Nanobody mutations against a HicA family toxin

The target is a type II toxin-antitoxin system HicA family toxin from Pelistega suis: MSTIEKLYERLRKIPPPKDFKFEQLITLLTHFGCSLHEQRGGSSHKYFIFNSSRYGIVRLDMAKPHPSSNLKPYQIKAALLFINKYGII

The starting nanobody, numbered sequentially along its chain: QVKLEESGGGSVQAGGSLRLSCAASGHISSFRAMGWFRQVPGKEREGVARIDLSSGFRWYADSVRDRFTISQDNAKNTVYLQMNSLKLEDTAIYYCTLSSRFGPGFPEEVDVWGQGTQVTVSS

Computed backbone of the complex, before any changes:
Amino acid sequence: MSTIEKLYERLRKIPPPKDFKFEQLITLLTHFGCSLHEQRGGSSHKYFIFNSSRYGIVRLDMAKPHPSSNLKPYQIKAALLFINKYGII
Amino acid sequence: QVKLEESGGGSVQAGGSLRLSCAASGHISSFRAMGWFRQVPGKEREGVARIDLSSGFRWYADSVRDRFTISQDNAKNTVYLQMNSLKLEDTAIYYCTLSSRFGPGFPEEVDVWGQGTQVTVSS
Repeated sequence: MSTIEKLYERLRKIPPPKDFKFEQLITLLTHFGCSLHEQRGGSSHKYFIFNSSRYGIVRLDMAKPHPSSNLKPYQIKAALLFINKYGII
Repeated sequence: QVKLEESGGGSVQAGGSLRLSCAASGHISSFRAMGWFRQVPGKEREGVARIDLSSGFRWYADSVRDRFTISQDNAKNTVYLQMNSLKLEDTAIYYCTLSSRFGPGFPEEVDVWGQGTQVTVSS
């Protein structure tokens, strides 16, 4: 099983993993054609852009968690909803 | 141009298994994903399974996850769909597909369609 497959399977786990890193989400989403951008001012607030053939340009807003980079459960849920709605994976 | 040839469809009782094959004639190096859609009459074609030709990543629709397995033979430009524990709702025409983008699994993203092979599951 590839590293990307392992990341996707971990993201989908029920209950959600408590140690899924923001950087691992970047790796997963950029592999499938998303791009990562920063909000103005260089804050922890990021957003992912995807160009959907059916929906046009769509985005997922997300703040990098602190002090650890572990995603919160609601962030994992938001990422999965984004992936599924726009067929990213 | 690339052509896709499906085989392995047929009739089977619920709980049974079938294995679909799809061979591509021509060069597929410009494509990212090879896989399967299915269509129930009167409904939109829906993605079933696909494999990323560059990385080997495999995607499955939730309705078939854990029952279907996609695999590939790069030497022969061939993908297979092993369908186990078949249900009545799996009855459809199954189409082999090639696309230049791995996702989304929407029909308009497909670049090459096979002619389709009928799978019929009966009780």

All structures and binding changes here are computed predictions, not measurements.

Problem. What does F102H+G103E in CDR3 do to the starting binder?

Solution. The predicted effect is negative. Binder F102 rests against target F32 and I89, whereas histidine keeps only F32. E103 also meets F32, and binder F57 loses target Y8. Polar side chains may suit this hydrophobic patch poorly, though neither mutation can be blamed separately.

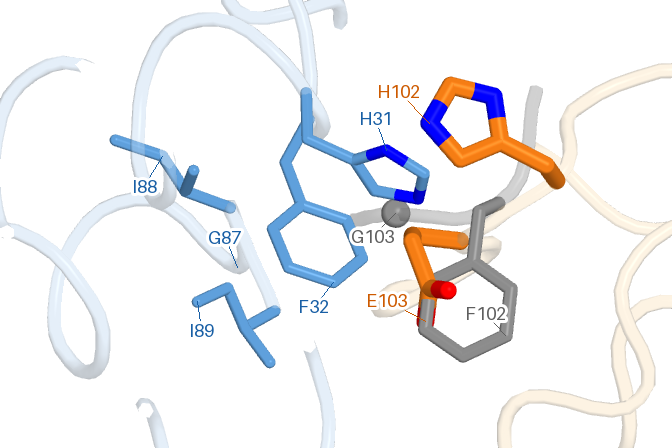
F102H+G103E near target F32 and I89, with old side chains gray, new ones orange and target residues blue. In every panel, a dashed line is a polar contact in that particular model; a bond that most other predictions lack is treated as absent in the text.

Problem. How does F57W in CDR2 compare with the starting sequence?

Solution. It has a negative predicted effect. Binder F57 nestles among target I4, E5, Y8, F32 and I89. With tryptophan, no reliable binding arrangement emerges, so its contacts are unknown. The larger ring may not fit.

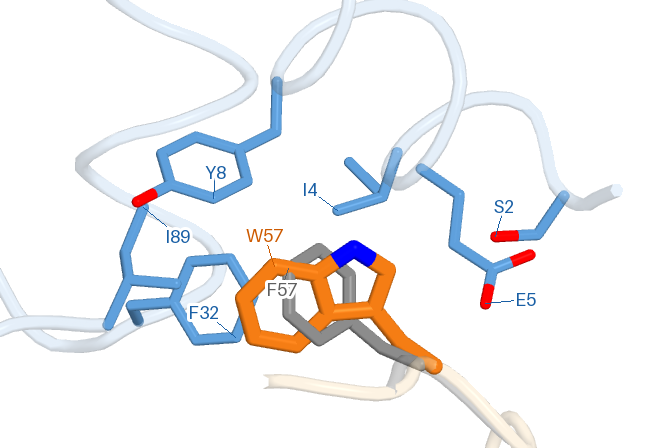
F57W laid onto the earlier pose, near target I4, Y8, F32 and I89.

Problem. What happens with F57M+R101A, in CDR2 and CDR3?

Solution. The predicted effect is negative, and the binder's placement is uncertain. The design replaces both the F57 ring and R101, which hydrogen-bonds to the backbone of target N51. Flexible methionine may fill the ring's space poorly, but either change could be responsible.

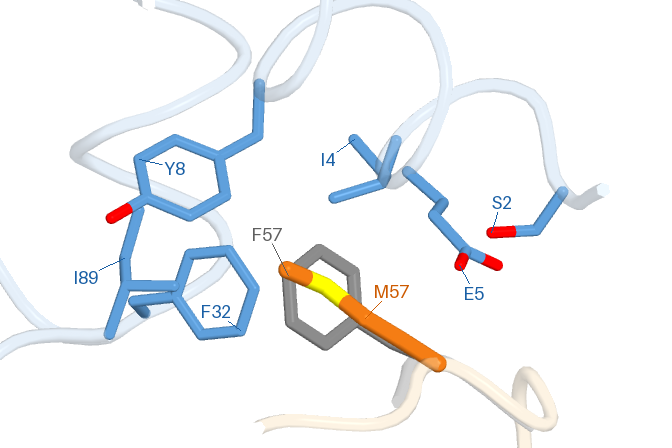
F57M near target I4, Y8, F32 and I89.

Problem. What follows from D52Y+G105S, in CDR2 and CDR3?

Solution. The predicted effect is positive. Binder D52 only grazes target H31, while tyrosine lies against target F32. Binder G105 has little contact with target G87, while serine sits against it and hydrogen-bonds to its backbone. Either addition could help. This design becomes the parent sequence.

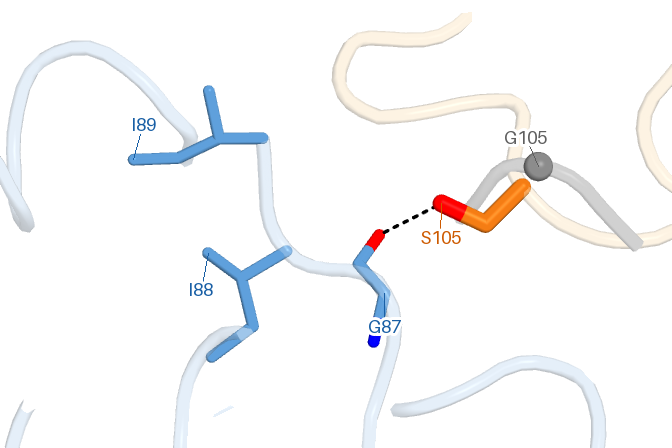
G105S near target G87, I88 and I89.

Problem. How does the new parent sequence respond to S55D+E109D?

Solution. Here the predicted effect is positive. In CDR2, D55 hydrogen-bonds to target H31, which serine only brushes. In CDR3, the shorter D109 keeps the hydrogen bond to target S53 but loses the close packing. Binder R101 and F102 gain contact with target S53 and G33, respectively, and binder G103 forms a backbone hydrogen bond with target I88. The credit cannot be divided, and both mutations join the parent sequence.

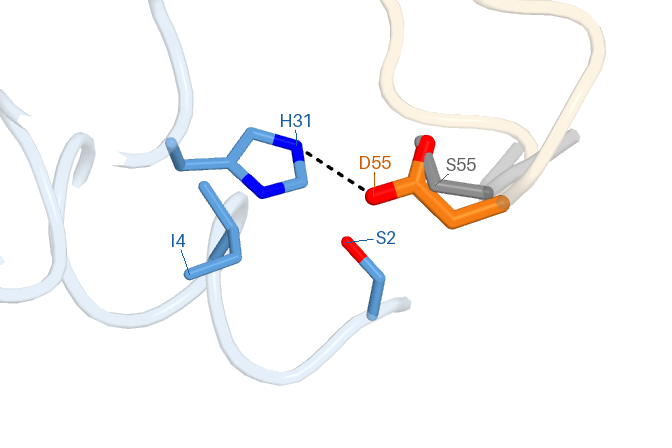
S55D near target S2, I4 and H31.

Problem. What does Y52D+D55S, restoring two original CDR2 residues, do?

Solution. The predicted effect is strongly negative. The binder loses the tyrosine's contact with target F32 and the aspartate's bond to target H31, and its R101 and F102 lose their recently gained contacts. S105 and D109 remain, so at least one of the CDR2 substitutions appears important.

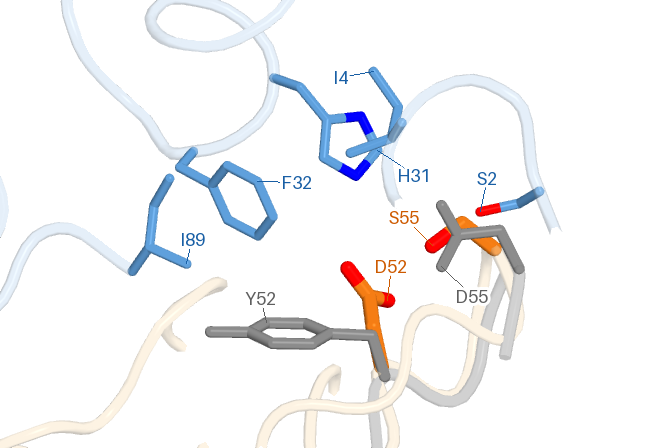
Y52D+D55S near target H31 and F32.

Problem. How does R58G+F102P, in CDR2 and CDR3, compare with the parent sequence?

Solution. The predicted effect is about neutral. Glycine gives up binder R58's salt bridge to target E5. Proline keeps target F32 but loses H31 and G33. Meanwhile, binder R32 bonds to the backbone of target H31, and binder D55 switches from H31 to target S2. Gains may offset losses, and the parent sequence stays.

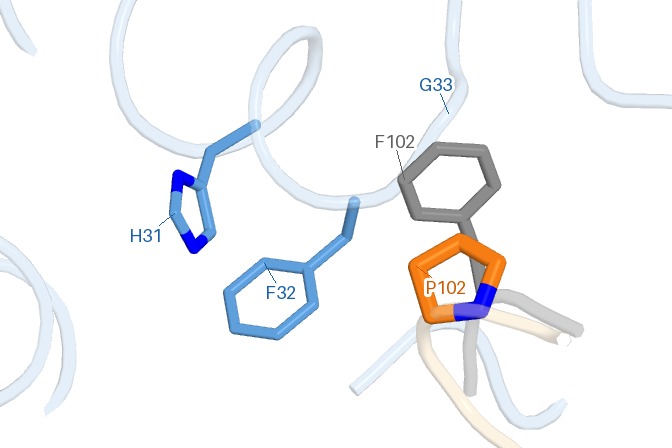
F102P near target H31, F32 and G33.

Problem. What is the result of G56H in CDR2?

Solution. The predicted effect is negligible. Histidine, like glycine, only skims target E5, suggesting that this position lies at the interface's edge. Binder G103 loses its bond to target I88 without evident cost. The mutation is not kept.

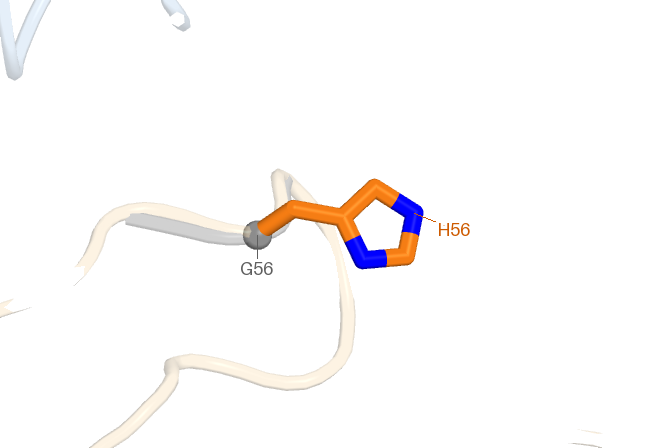
G56H, with no target residue close enough to be drawn.

Problem. How does G56Y+F106T, in CDR2 and CDR3, fare?

Solution. The predicted effect is negative. Binder Y56 makes hardly more contact than glycine. Binder F106 spans target R54, Y55 and Y86, whereas threonine reaches only R54. Losing the tyrosine contacts is the likelier cause, although this pair cannot establish it.

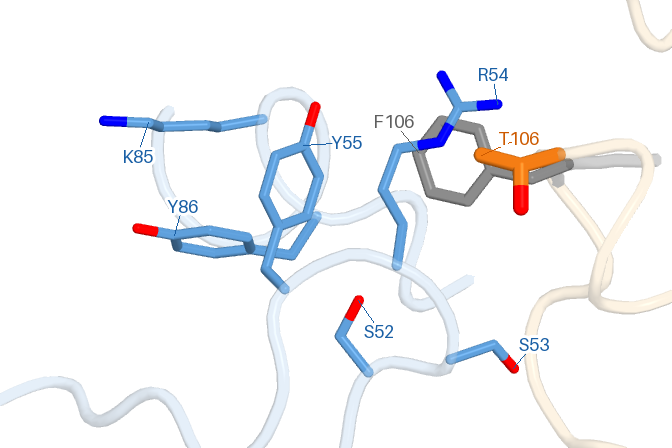
F106T near target R54, Y55 and Y86.

Problem. What does G103S in CDR3 do?

Solution. Its predicted effect is strongly negative. Glycine's backbone bonds to that of target I88. Serine instead bonds to target N84 and the I89 backbone, with the binder docked differently. The original arrangement may need glycine's small size or backbone freedom, and the new hydrogen bonds apparently do not compensate.

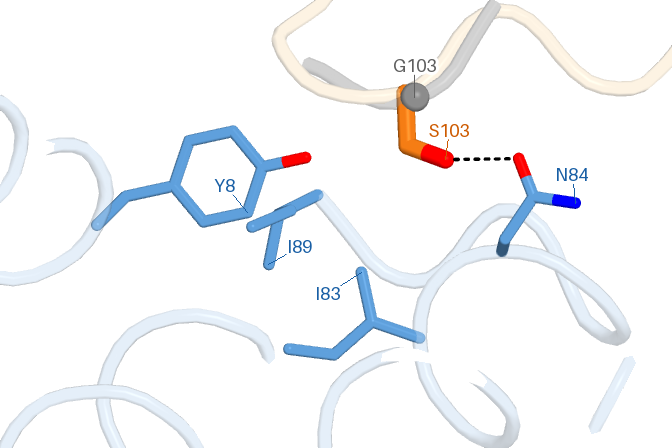
G103S near target N84 and I89, with the old binder laid onto the new pose.

Problem. What happens with Y52T in CDR2?

Solution. A negative effect is predicted. Tyrosine reaches target F32, but threonine makes no lasting contact. Binder F102 and G103 also lose contacts with target G33 and I88, respectively. This isolates a contribution from Y52, probably because its ring spans a gap that threonine and aspartate cannot.

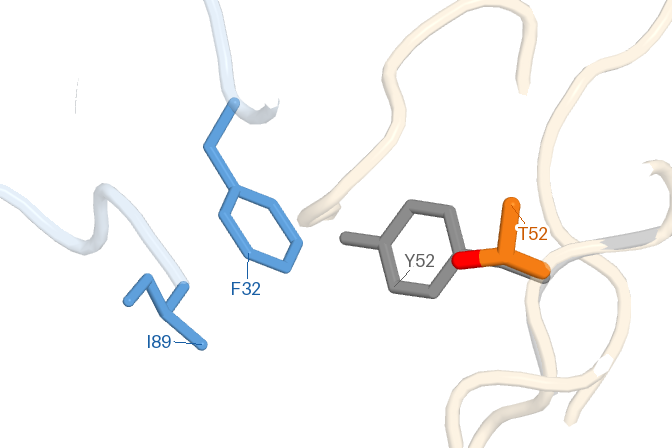
Y52T near target F32 and I89.

Problem. How does R58G+G103S compare with the parent sequence?

Solution. The predicted effect is negative. The binder loses its salt bridge to target E5 and docks differently, with S103 against target N84 and bonded to the I89 backbone. The shift resembles that of G103S alone, pointing to the serine. The contacts do not explain why the drop is smaller here.

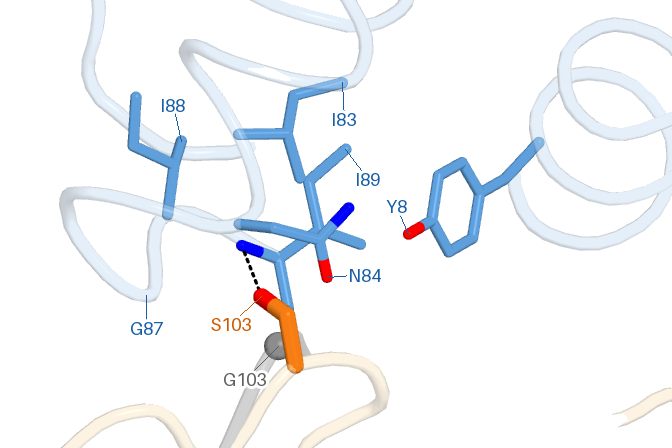
G103S near target N84, I88 and I89, with the old binder laid onto the new pose.

Problem. What follows from R50M+E108W, in CDR2 and CDR3?

Solution. The predicted effect is strongly negative. Methionine cannot replace binder R50's hydrogen bond to the backbone of target I89. Tryptophan lies against target R54 but lacks E108's charge, and the salt bridge from binder framework residue E44 to R54 disappears too. New packing by binder F102 and F106 seems insufficient to offset these polar losses.

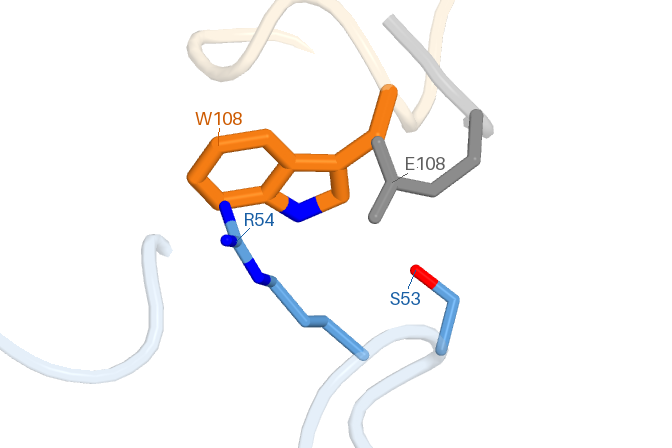
E108W near target S53 and R54.

Problem. What is the outcome of F106V in CDR3?

Solution. It is negative in the prediction. Valine retains target R54 but loses Y55 and Y86, and binder S105 loses its bond to target G87. Valine and threonine shed the same side-chain contacts, suggesting that this site needs a ring's reach as well as hydrophobicity.

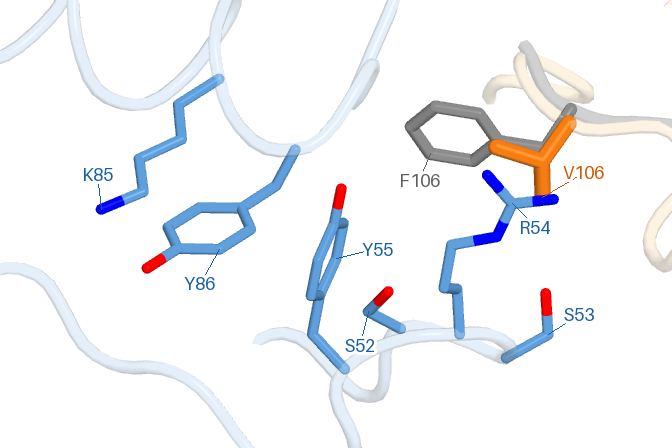
F106V near target R54, Y55 and Y86.

Problem. How does F106R+P107V in CDR3 fare?

Solution. The predicted effect is negative. Binder R106 bonds to the backbone of target K85, but loses both tyrosines and brings positive charge beside target R54, whose salt bridge with binder E44 disappears. Valine loses binder P107's faint contact with R54. Repulsion and lost aromatic packing are plausible causes, though removing proline may also loosen the loop.

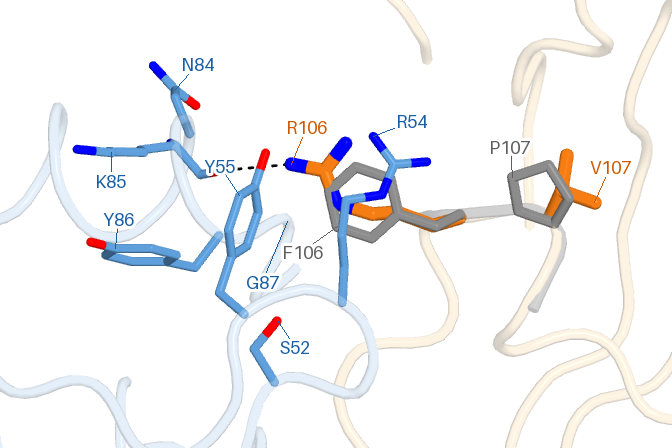
F106R+P107V near target R54, Y55, K85 and Y86.

Problem. What does R50L in CDR2 do?

Solution. A strongly negative effect is predicted. Leucine loses arginine's bond to the target I89 backbone and finds no stable partner. Binder R101, G103 and S105 lose contacts too. R50 therefore appears to anchor the interface, and its removal could account for much of the drop with R50M+E108W.

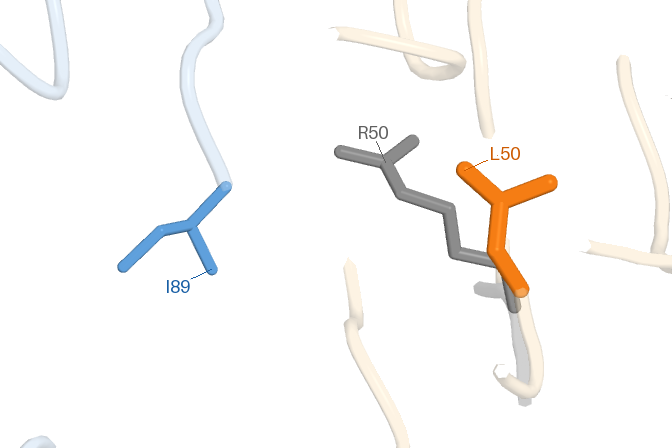
R50L near target I89.

Problem. How does F102L in CDR3 compare with the parent sequence?

Solution. The predicted effect is positive. Leucine keeps target H31 and F32 but gives up G33. Binder D55 trades its H31 bond for contact with target S2, and binder R101 loses target N51 and S53. These contacts do not explain the gain, though leucine may fit more comfortably. The mutation is kept.

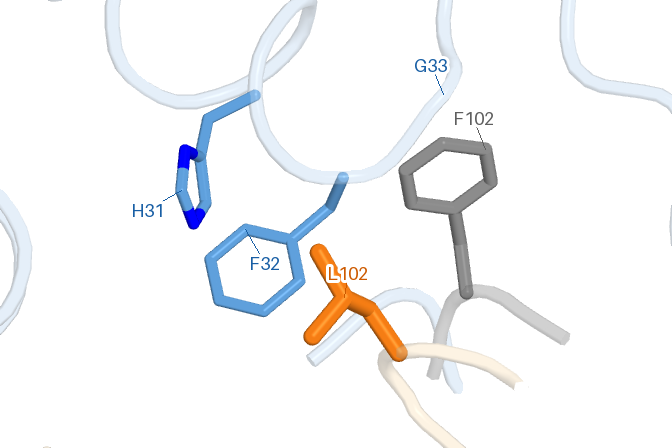
F102L near target H31, F32 and G33.

That design is the best overall, carrying D52Y+S55D+F102L+G105S+E109D. Its modelled interface is confident, and its predicted effect relative to the start is strongly positive.

The final sequence: QVKLEESGGGSVQAGGSLRLSCAASGHISSFRAMGWFRQVPGKEREGVARIYLSDGFRWYADSVRDRFTISQDNAKNTVYLQMNSLKLEDTAIYYCTLSSRLGPSFPEDVDVWGQGTQVTVSS

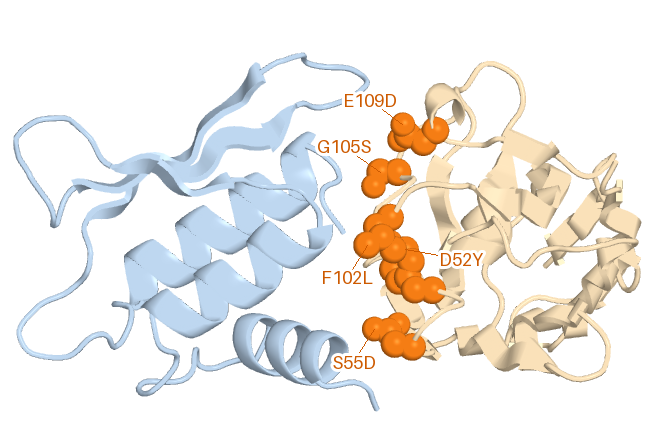
The final complex, with the target pale blue, the binder pale orange and side chains that differ from the start as orange spheres.

The predictions favor a binder that covers the target's hydrophobic patch around F32 and I89 with well-fitted side chains: phenylalanine at 57, tyrosine at 52 and leucine at 102. A second patch, target R54, Y55 and Y86, favors the binder's F106 ring. The target's last residues are best met by backbone-directed hydrogen bonds, above all from binder R50 to I89, with W59 and S105 also bonding to this segment. Glycine is favored at binder position 103.

Around these patches, binder E44 and E108 pair with target R54, D62 with target R12, and R65 with target E9, though none is tested alone. The same caution applies to binder D55 and D109, while positions 56 and 58 appear more tolerant. The predictions argue against replacing R50 with a hydrophobic residue, enlarging F57, shrinking Y52 or F106, adding a side chain at 103, and probably placing positive charge beside target R54.